Designing a minibinder for a UDP-N-acetylglucosamine-peptide N-acetylglucosaminyltransferase

The surface to be covered spans several helices and a stretch of loop near the end of the target chain. It belongs to a UDP-N-acetylglucosamine-peptide N-acetylglucosaminyltransferase from Pseudomonadota, and the sequence shown may be a single domain of that protein.

Target sequence: MKEMIEARRLVDEAWQRLQHWDSNIAAAQALLEHARASHPHDPQVLTCLGALLCDRALYREAETVLREALARGSLDRHTTFNLAVAVFNTGTRRQALALFGAAAKLQPSAITWGAYFDPHGQ

Starting minibinder, 68 residues: FSEKDMRNPEARVLVTLVELVKNDEVPEEEKKEYARVLAELYKAGVAPDMSEELREEIEKVLKERGLL

Predicted structure:
Amino acid sequence: MKEMIEARRLVDEAWQRLQHWDSNIAAAQALLEHARASHPHDPQVLTCLGALLCDRALYREAETVLREALARGSLDRHTTFNLAVAVFNTGTRRQALALFGAAAKLQPSAITWGAYFDPHGQ
Amino acid sequence: FSEKDMRNPEARVLVTLVELVKNDEVPEEEKKEYARVLAELYKAGVAPDMSEELREEIEKVLKERGLL
Repeated sequence: MKEMIEARRLVDEAWQRLQHWDSNIAAAQALLEHARASHPHDPQVLTCLGALLCDRALYREAETVLREALARGSLDRHTTFNLAVAVFNTGTRRQALALFGAAAKLQPSAITWGAYFDPHGQ
Repeated sequence: FSEKDMRNPEARVLVTLVELVKNDEVPEEEKKEYARVLAELYKAGVAPDMSEELREEIEKVLKERGLL
């Protein structure tokens, strides 16, 4: 819980102040990897890690952890939303749009967040 | 669109969908699909803290297409 709250703060700050992006994203990833080591099957941890991987443009890795979160039973809008972001960049737009539509029918968790979406690959 | 929208991950998806629907180089069949998803996300309350500018543009696009 506290690791995910701090990781979210670091990610939010990174997008607000891009000069801190590298250091904040690295720190956030370390926190989420530590949380994953402690709770390797937690869909919320995997969802947040997937969001971070999307923000790093590591979309295939993000897809892997987000599909695992779904396999572990996540009903969190953010899990499916973040997968749609990853698939938009690794697959087809049609596949990603279907996932965005599915995500729209779900409710978000308060402790997870949505990935940054940039269709130009930045 | 405002810096607030650019810092909000869900709002950025909505911005991108609006831009795709408005892009003259996008085939009309694809625009219909983008607009439908935009409508679904907007009506589901995605990015509730989006700027008023983005909200107005989304509603304009959706009304022009009969989706709102």

All structures and outcomes here come from computer prediction, and none is measured in an experiment. Each candidate is built on the current lead, meaning the best design so far, and compared with it. The starting design holds that role at first, although it cannot be placed on the target with confidence.

Is a candidate with R12→P + E40→V at least as good as the current lead?

Prediction: No, it falls short, and the starting design stays. Proline may disturb the binder's second helix, and valine removes a charge from its third. Neither design has a reliable placement, so contacts cannot explain the result.

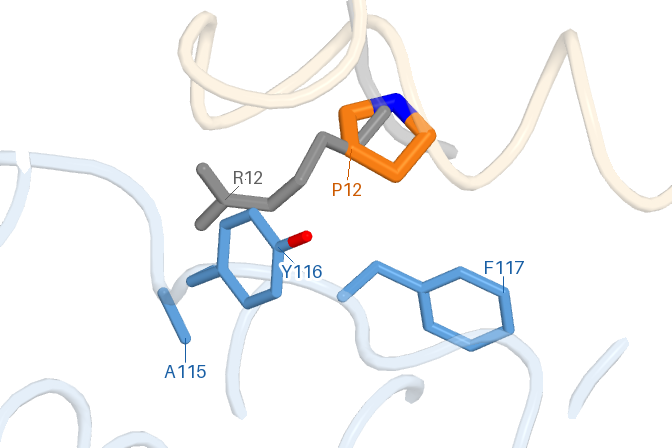
R12→P is shown with the old side chain in gray, the new one in orange, and target residues A115, Y116 and F117 in blue. Here and below, any dashes link polar atoms that lie close in one sampled model; the description keeps to bonds found in a majority of the models.

What consequence does P9→I + R12→I have for binding?

Prediction: Binding is expected to weaken, and the pair is dropped. Both replacements put branched, nonpolar side chains on the second helix. The complex is uncertain before and after, leaving no contacts to interpret.

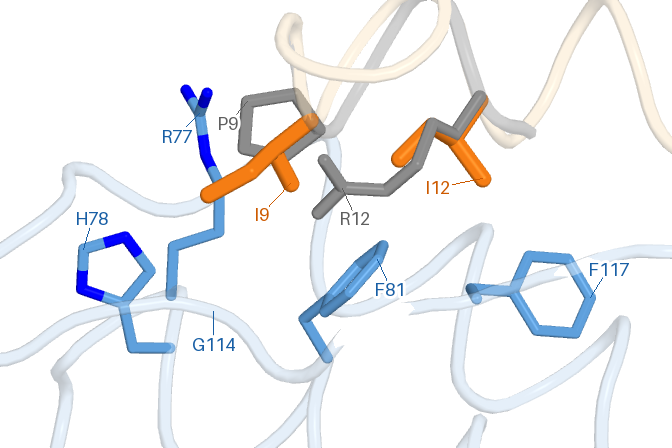
P9→I + R12→I appears near target R77, H78, F81, G114 and F117, with the old binder laid onto the new pose.

How does P9→K + E10→P affect recognition of the target?

Prediction: Recognition improves greatly, and this candidate becomes the current lead. The binder now takes a defined position. Its K9 forms a salt bridge with target D55, hydrogen bonds to the backbone of target G114, and rests against target A115 and Y116. Lysine seems suited to this spot because its charged tip can meet the acid while its carbon chain lies along the loop. Binder P10 makes no lasting contact but may help shape the start of the helix, so the credit belongs to the pair.

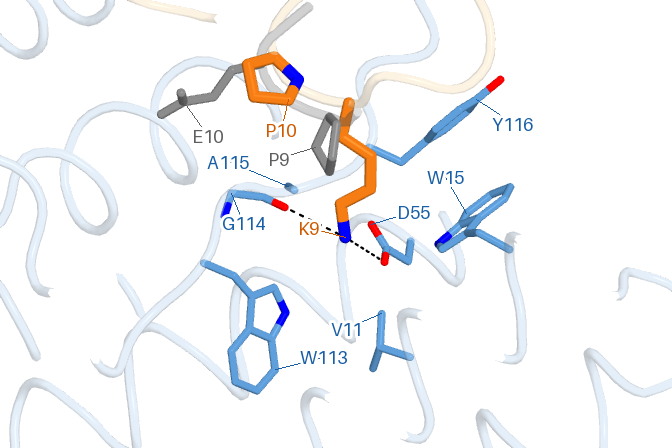
P9→K + E10→P is shown with target W15, D55 and the loop from W113 to Y116.

With V13→M + V37→I, would the complex be more or less stable?

Prediction: The modelled complex is far less stable, so both valines stay. In the current lead, binder V13 nestles against target F81, F100 and F117, and binder V37 meets target L97. The candidate no longer docks reliably. Both replacements are nonpolar but larger, which suggests that at least one site has little spare room.

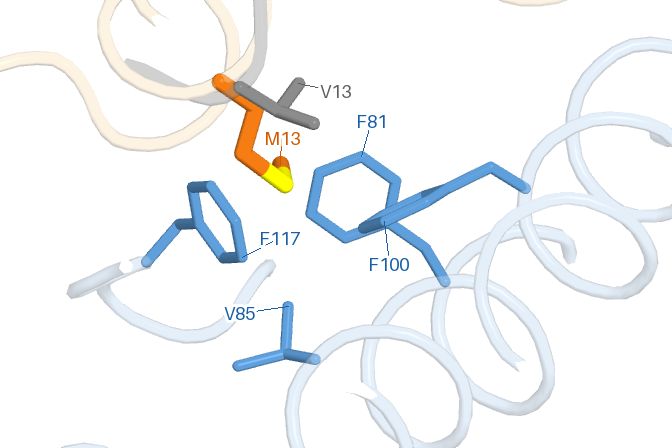
V13→M is overlaid on the earlier pose, beside target F81, V85, F100 and F117.

Were the binder to carry K9→R + Y34→R, how would it fare?

Prediction: Likely far worse than the current lead, which is kept. Binder K9 pairs with target D55, and binder Y34 lies against target R93 and L97, whereas the candidate has no dependable placement. Arginine keeps the charge at position 9 but changes its shape. At position 34 it would bring a positive charge close to target R93, a possible source of repulsion.

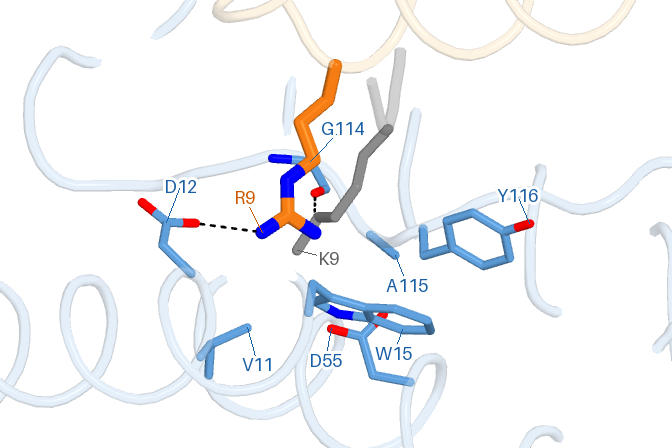
K9→R is shown with target D12, W15, D55 and the loop from G114 to Y116.

Does L20→K clear the bar set by the current lead?

Prediction: Yes, it surpasses it and is carried forward. Neither leucine nor lysine at this second-helix position touches the target consistently. Elsewhere, binder R12 loses a hydrogen bond to the backbone of target F117, and binder E33 stops leaning on target L97. These contacts do not explain the gain, though lysine may suit a water-exposed position better than leucine.

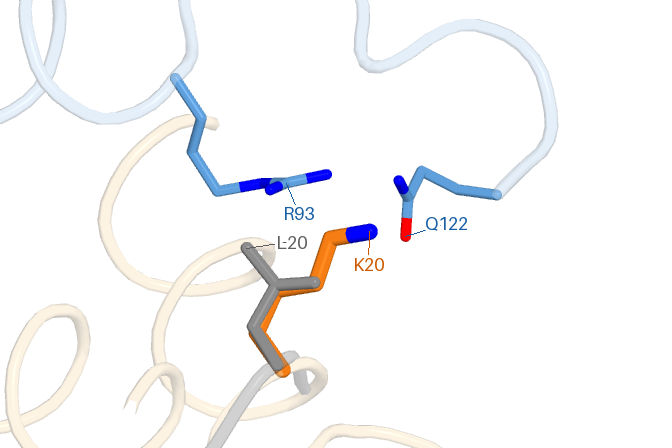
L20→K appears with target R93 and Q122.

What does E33→Y + A44→M do to binding?

Prediction: Computed binding becomes much weaker, and neither replacement is kept. On the current lead's third helix, E33 forms a salt bridge with target R94, while binder A44 touches target A104 and hydrogen bonds through its backbone to target R77. The candidate's position is uncertain. Tyrosine gives up the negative charge and methionine may crowd a close approach, so either could be responsible.

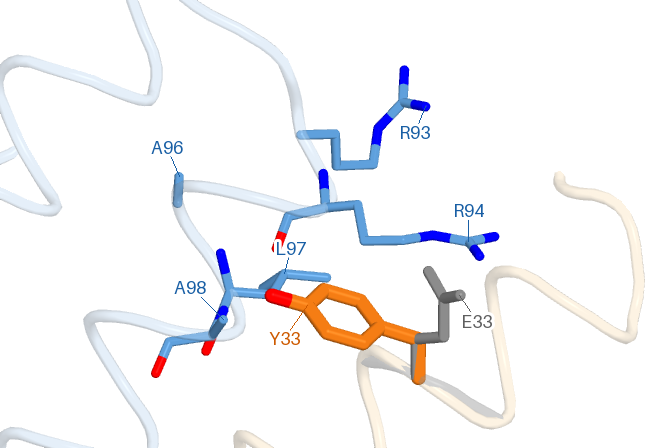
E33→Y is overlaid on the earlier pose, near target R93, R94 and L97.

What is the effect of L17→F + A44→G on how well the binder recognises the target?

Prediction: Recognition improves, and both replacements join the current lead. Binder L17 only grazes target L97, but F17 reaches from the second helix to press against target L97 and F100. Binder G44 gives up alanine's contact with target A104 and keeps the backbone hydrogen bond to target R77. Fuller coverage of the nonpolar patch by the ring is a plausible cause, although glycine may contribute too.

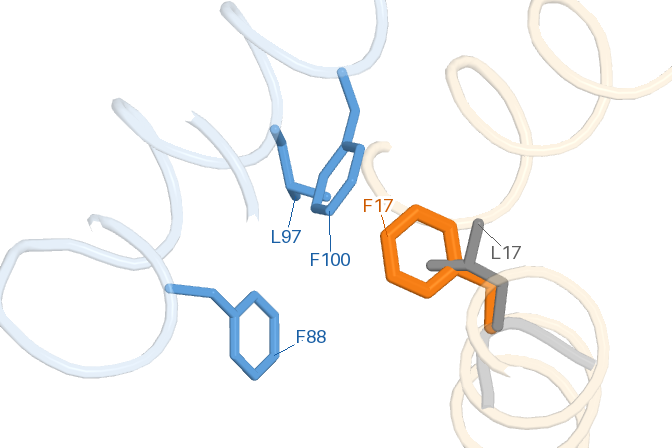
L17→F is shown with target F88, L97 and F100.

If E33→Q + L41→A went into the binder, would the complex gain or lose stability?

Prediction: It is expected to be far less stable, and the pair is set aside. Binder E33 forms salt bridges with target R93 and R94, and binder L41, further along the third helix, covers target F100. The candidate cannot be placed with confidence. Glutamine has roughly glutamate's shape without its charge, and alanine lacks leucine's reach, so both charge pairing and packing may suffer.

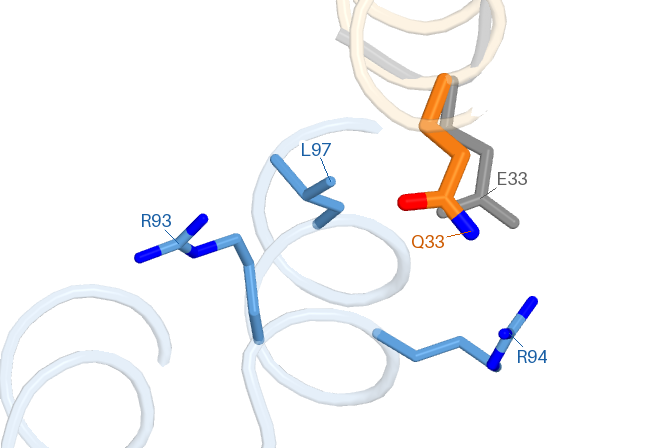
E33→Q appears with target R93, R94 and L97.

How would K9→R + F17→L fare relative to the current lead?

Prediction: Likely far worse, so K9 and F17 remain in the binder. Binder R9 still touches target W15 and bonds to the backbone of target G114, but its salt bridge goes to target D12 instead of D55, and lysine's contacts with target A115 and Y116 disappear. Binder L17 loses the ring's hold on target L97 and F100. Arginine evidently does not reproduce lysine's fit, but its cost cannot be separated from that of losing the ring.

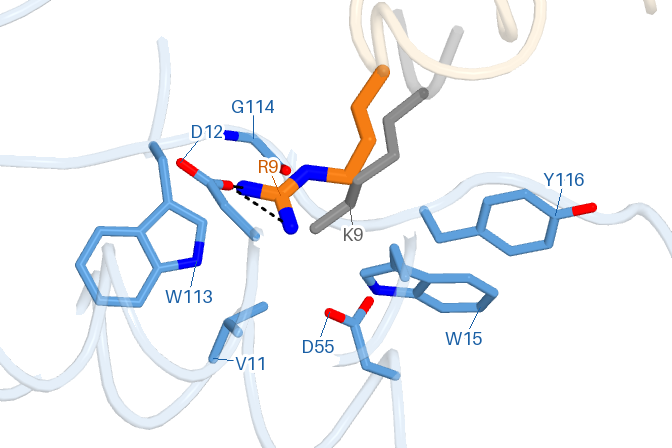
K9→R is shown among target D12, W15, D55, G114 and Y116.

Does E30→S + V37→Q at least match the current lead?

Prediction: No, it falls far short and is discarded. On the third helix, binder E30 lies against target R93 and pairs with its charge, while binder V37 sits on target L97 and F100. No reliable arrangement emerges for the candidate. Serine cannot supply the salt bridge, and glutamine would put a polar amide on an oily surface, either of which could account for the loss.

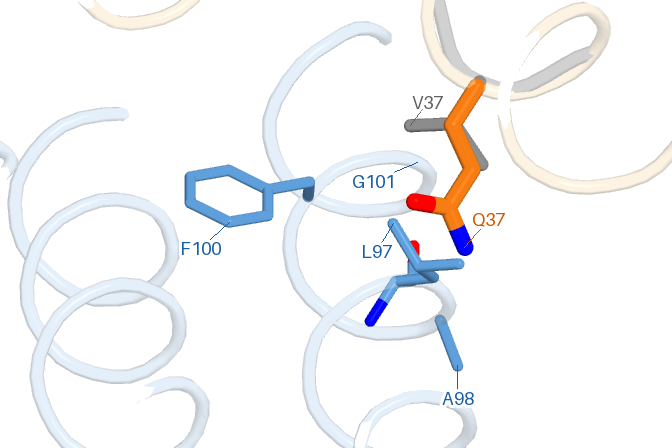
V37→Q is overlaid on the earlier pose, beside target L97, A98, F100 and G101.

What consequence does I58→V have for binding?

Prediction: Essentially none; computed binding is about the same, and the current lead keeps I58. Neither side chain at this fourth-helix position has a persistent target contact, which probably explains why trimming it matters so little.

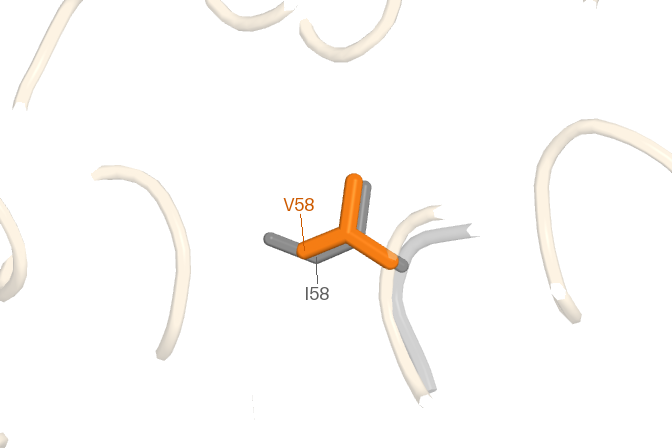
I58→V is shown with no target residue near enough to draw.

How does recognition respond to V13→T + V37→A?

Prediction: Recognition suffers, and the valines are retained. Binder T13 keeps target F81 but loses F100 and F117, while binder A37 keeps target L97 but loses F100. Binder K9 also parts from target W15 and A115, although binder E40 gains a contact with target G101. A polar hydroxyl among aromatic rings and a shorter side chain nearby probably loosen the centre of the interface.

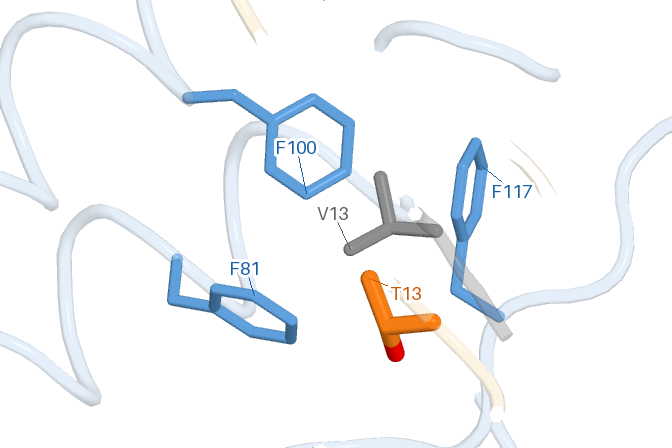
V13→T appears with target F81, F100 and F117.

Would T16→I + V21→I make the complex more or less stable?

Prediction: The modelled complex is more stable, and this candidate becomes the current lead. Both sites are on the second helix. Binder I16 touches target F117 and P119, as threonine does, but its wholly nonpolar side chain may suit those rings better. Binder position 21 has no regular target contact before or after. Elsewhere, binder V46 comes to rest on target R77, and binder K9 loses its hydrogen bond to the backbone of target G114. Neither replacement can be credited alone.

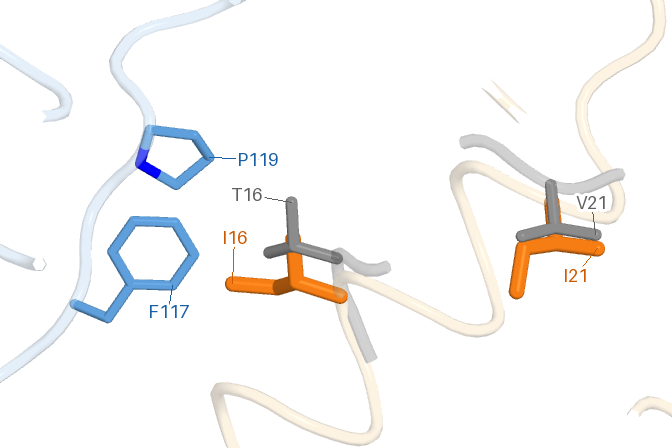
T16→I + V21→I is shown with target F117 and P119.

Were the binder to carry E33→S + L41→I, how would it compare?

Prediction: Likely far worse, leaving the current lead unchanged. Binder E33 pairs with target R93 and R94, and binder L41 lies against target F100 and A104, while the candidate has no trustworthy placement. Serine removes the charge, and isoleucine branches closer to the backbone than leucine, which may spoil the fit. Every replacement tried at binder E33 accompanies a large loss, but always alongside another change.

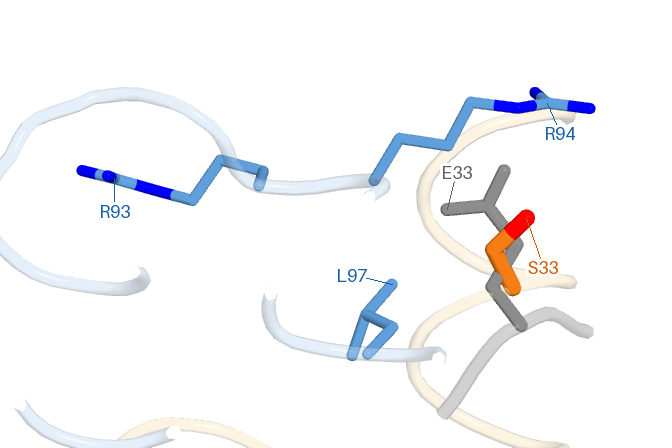
E33→S appears with target R93, R94 and L97.

Is R12→K + Y34→V at least as good as the current lead?

Prediction: No, it falls short and is not adopted. Like arginine, binder K12 lies against target Y116 and hydrogen bonds to it and to the backbone of target F117. Binder V34, however, only brushes target L97, where tyrosine covers both R93 and L97. Binder K9 regains its bond to the backbone of target G114. The lost tyrosine packing looks the likelier cause, though the replacements are not tested separately.

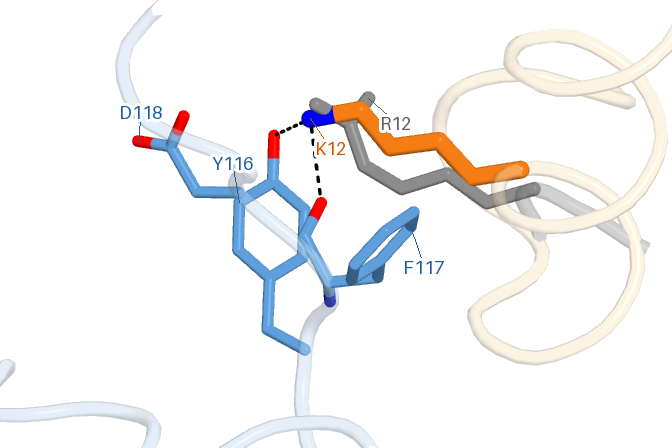
R12→K is shown with target Y116, F117 and D118.

What does F17→Y do to binding?

Prediction: Binding is expected to become much weaker, so phenylalanine stays. Binder F17 sits against target L97, F100 and F117, and adding just a hydroxyl leaves the binder without a reliable position. The likely reason is that this nonpolar site lacks room or a hydrogen-bond partner for the extra group.

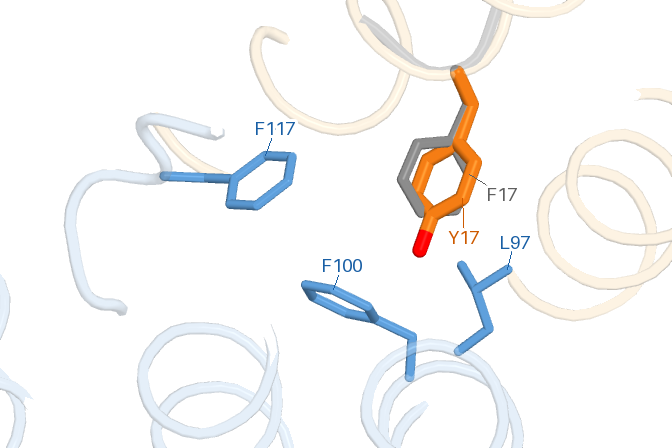
F17→Y is overlaid on the earlier pose, beside target L97, F100 and F117.

The best design overall carries P9→K + E10→P + T16→I + L17→F + L20→K + V21→I + A44→G. It is predicted to bind far better than the starting design, and its interface is modelled with confidence.

Final sequence: FSEKDMRNKPARVLVIFVEKIKNDEVPEEEKKEYARVLAELYKGGVAPDMSEELREEIEKVLKERGLL

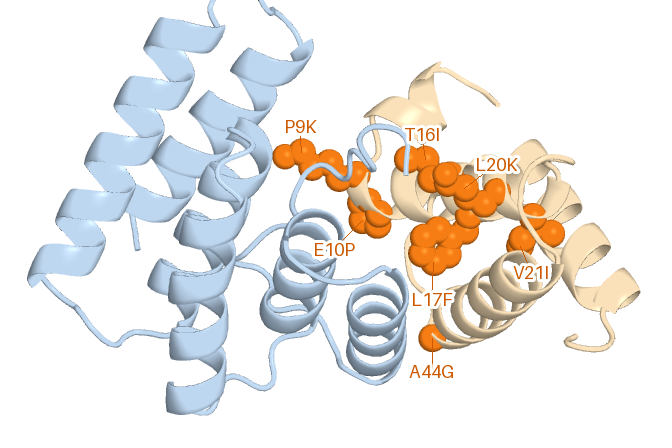
The whole final complex shows the target in pale blue and the binder in pale orange, with side chains that differ from the start as orange spheres.

What does this target want from a binder? The predictions favor a closely fitted nonpolar centre presented by two helices. Valines at binder positions 13 and 37, phenylalanine at 17 and leucine at 41 together cover target F81, L97, F100, A104 and F117. Isoleucine at binder position 16 extends that cover to target P119, and tyrosine at 34 lies over target R93 and L97.

Around this centre, they favor complementary charges and hydrogen bonds. Binder K9 pairs with target D55, and binder E30 and E33 meet the positive patch of target R93 and R94. Binder R12 bonds to target Y116 and the F117 backbone, and in the final design binder K20 reaches the backbone of target Q122. Binder G44 bonds through its backbone to target R77, with binder V46 packed alongside.

The clearest thing to avoid is tyrosine at binder position 17. With less certainty, since the evidence comes from paired replacements, the predictions also disfavor arginine at binder position 9, resizing the central valines or making them polar, removing the acids at 30 and 33, replacing Y34 or L41, and adding bulk at 44.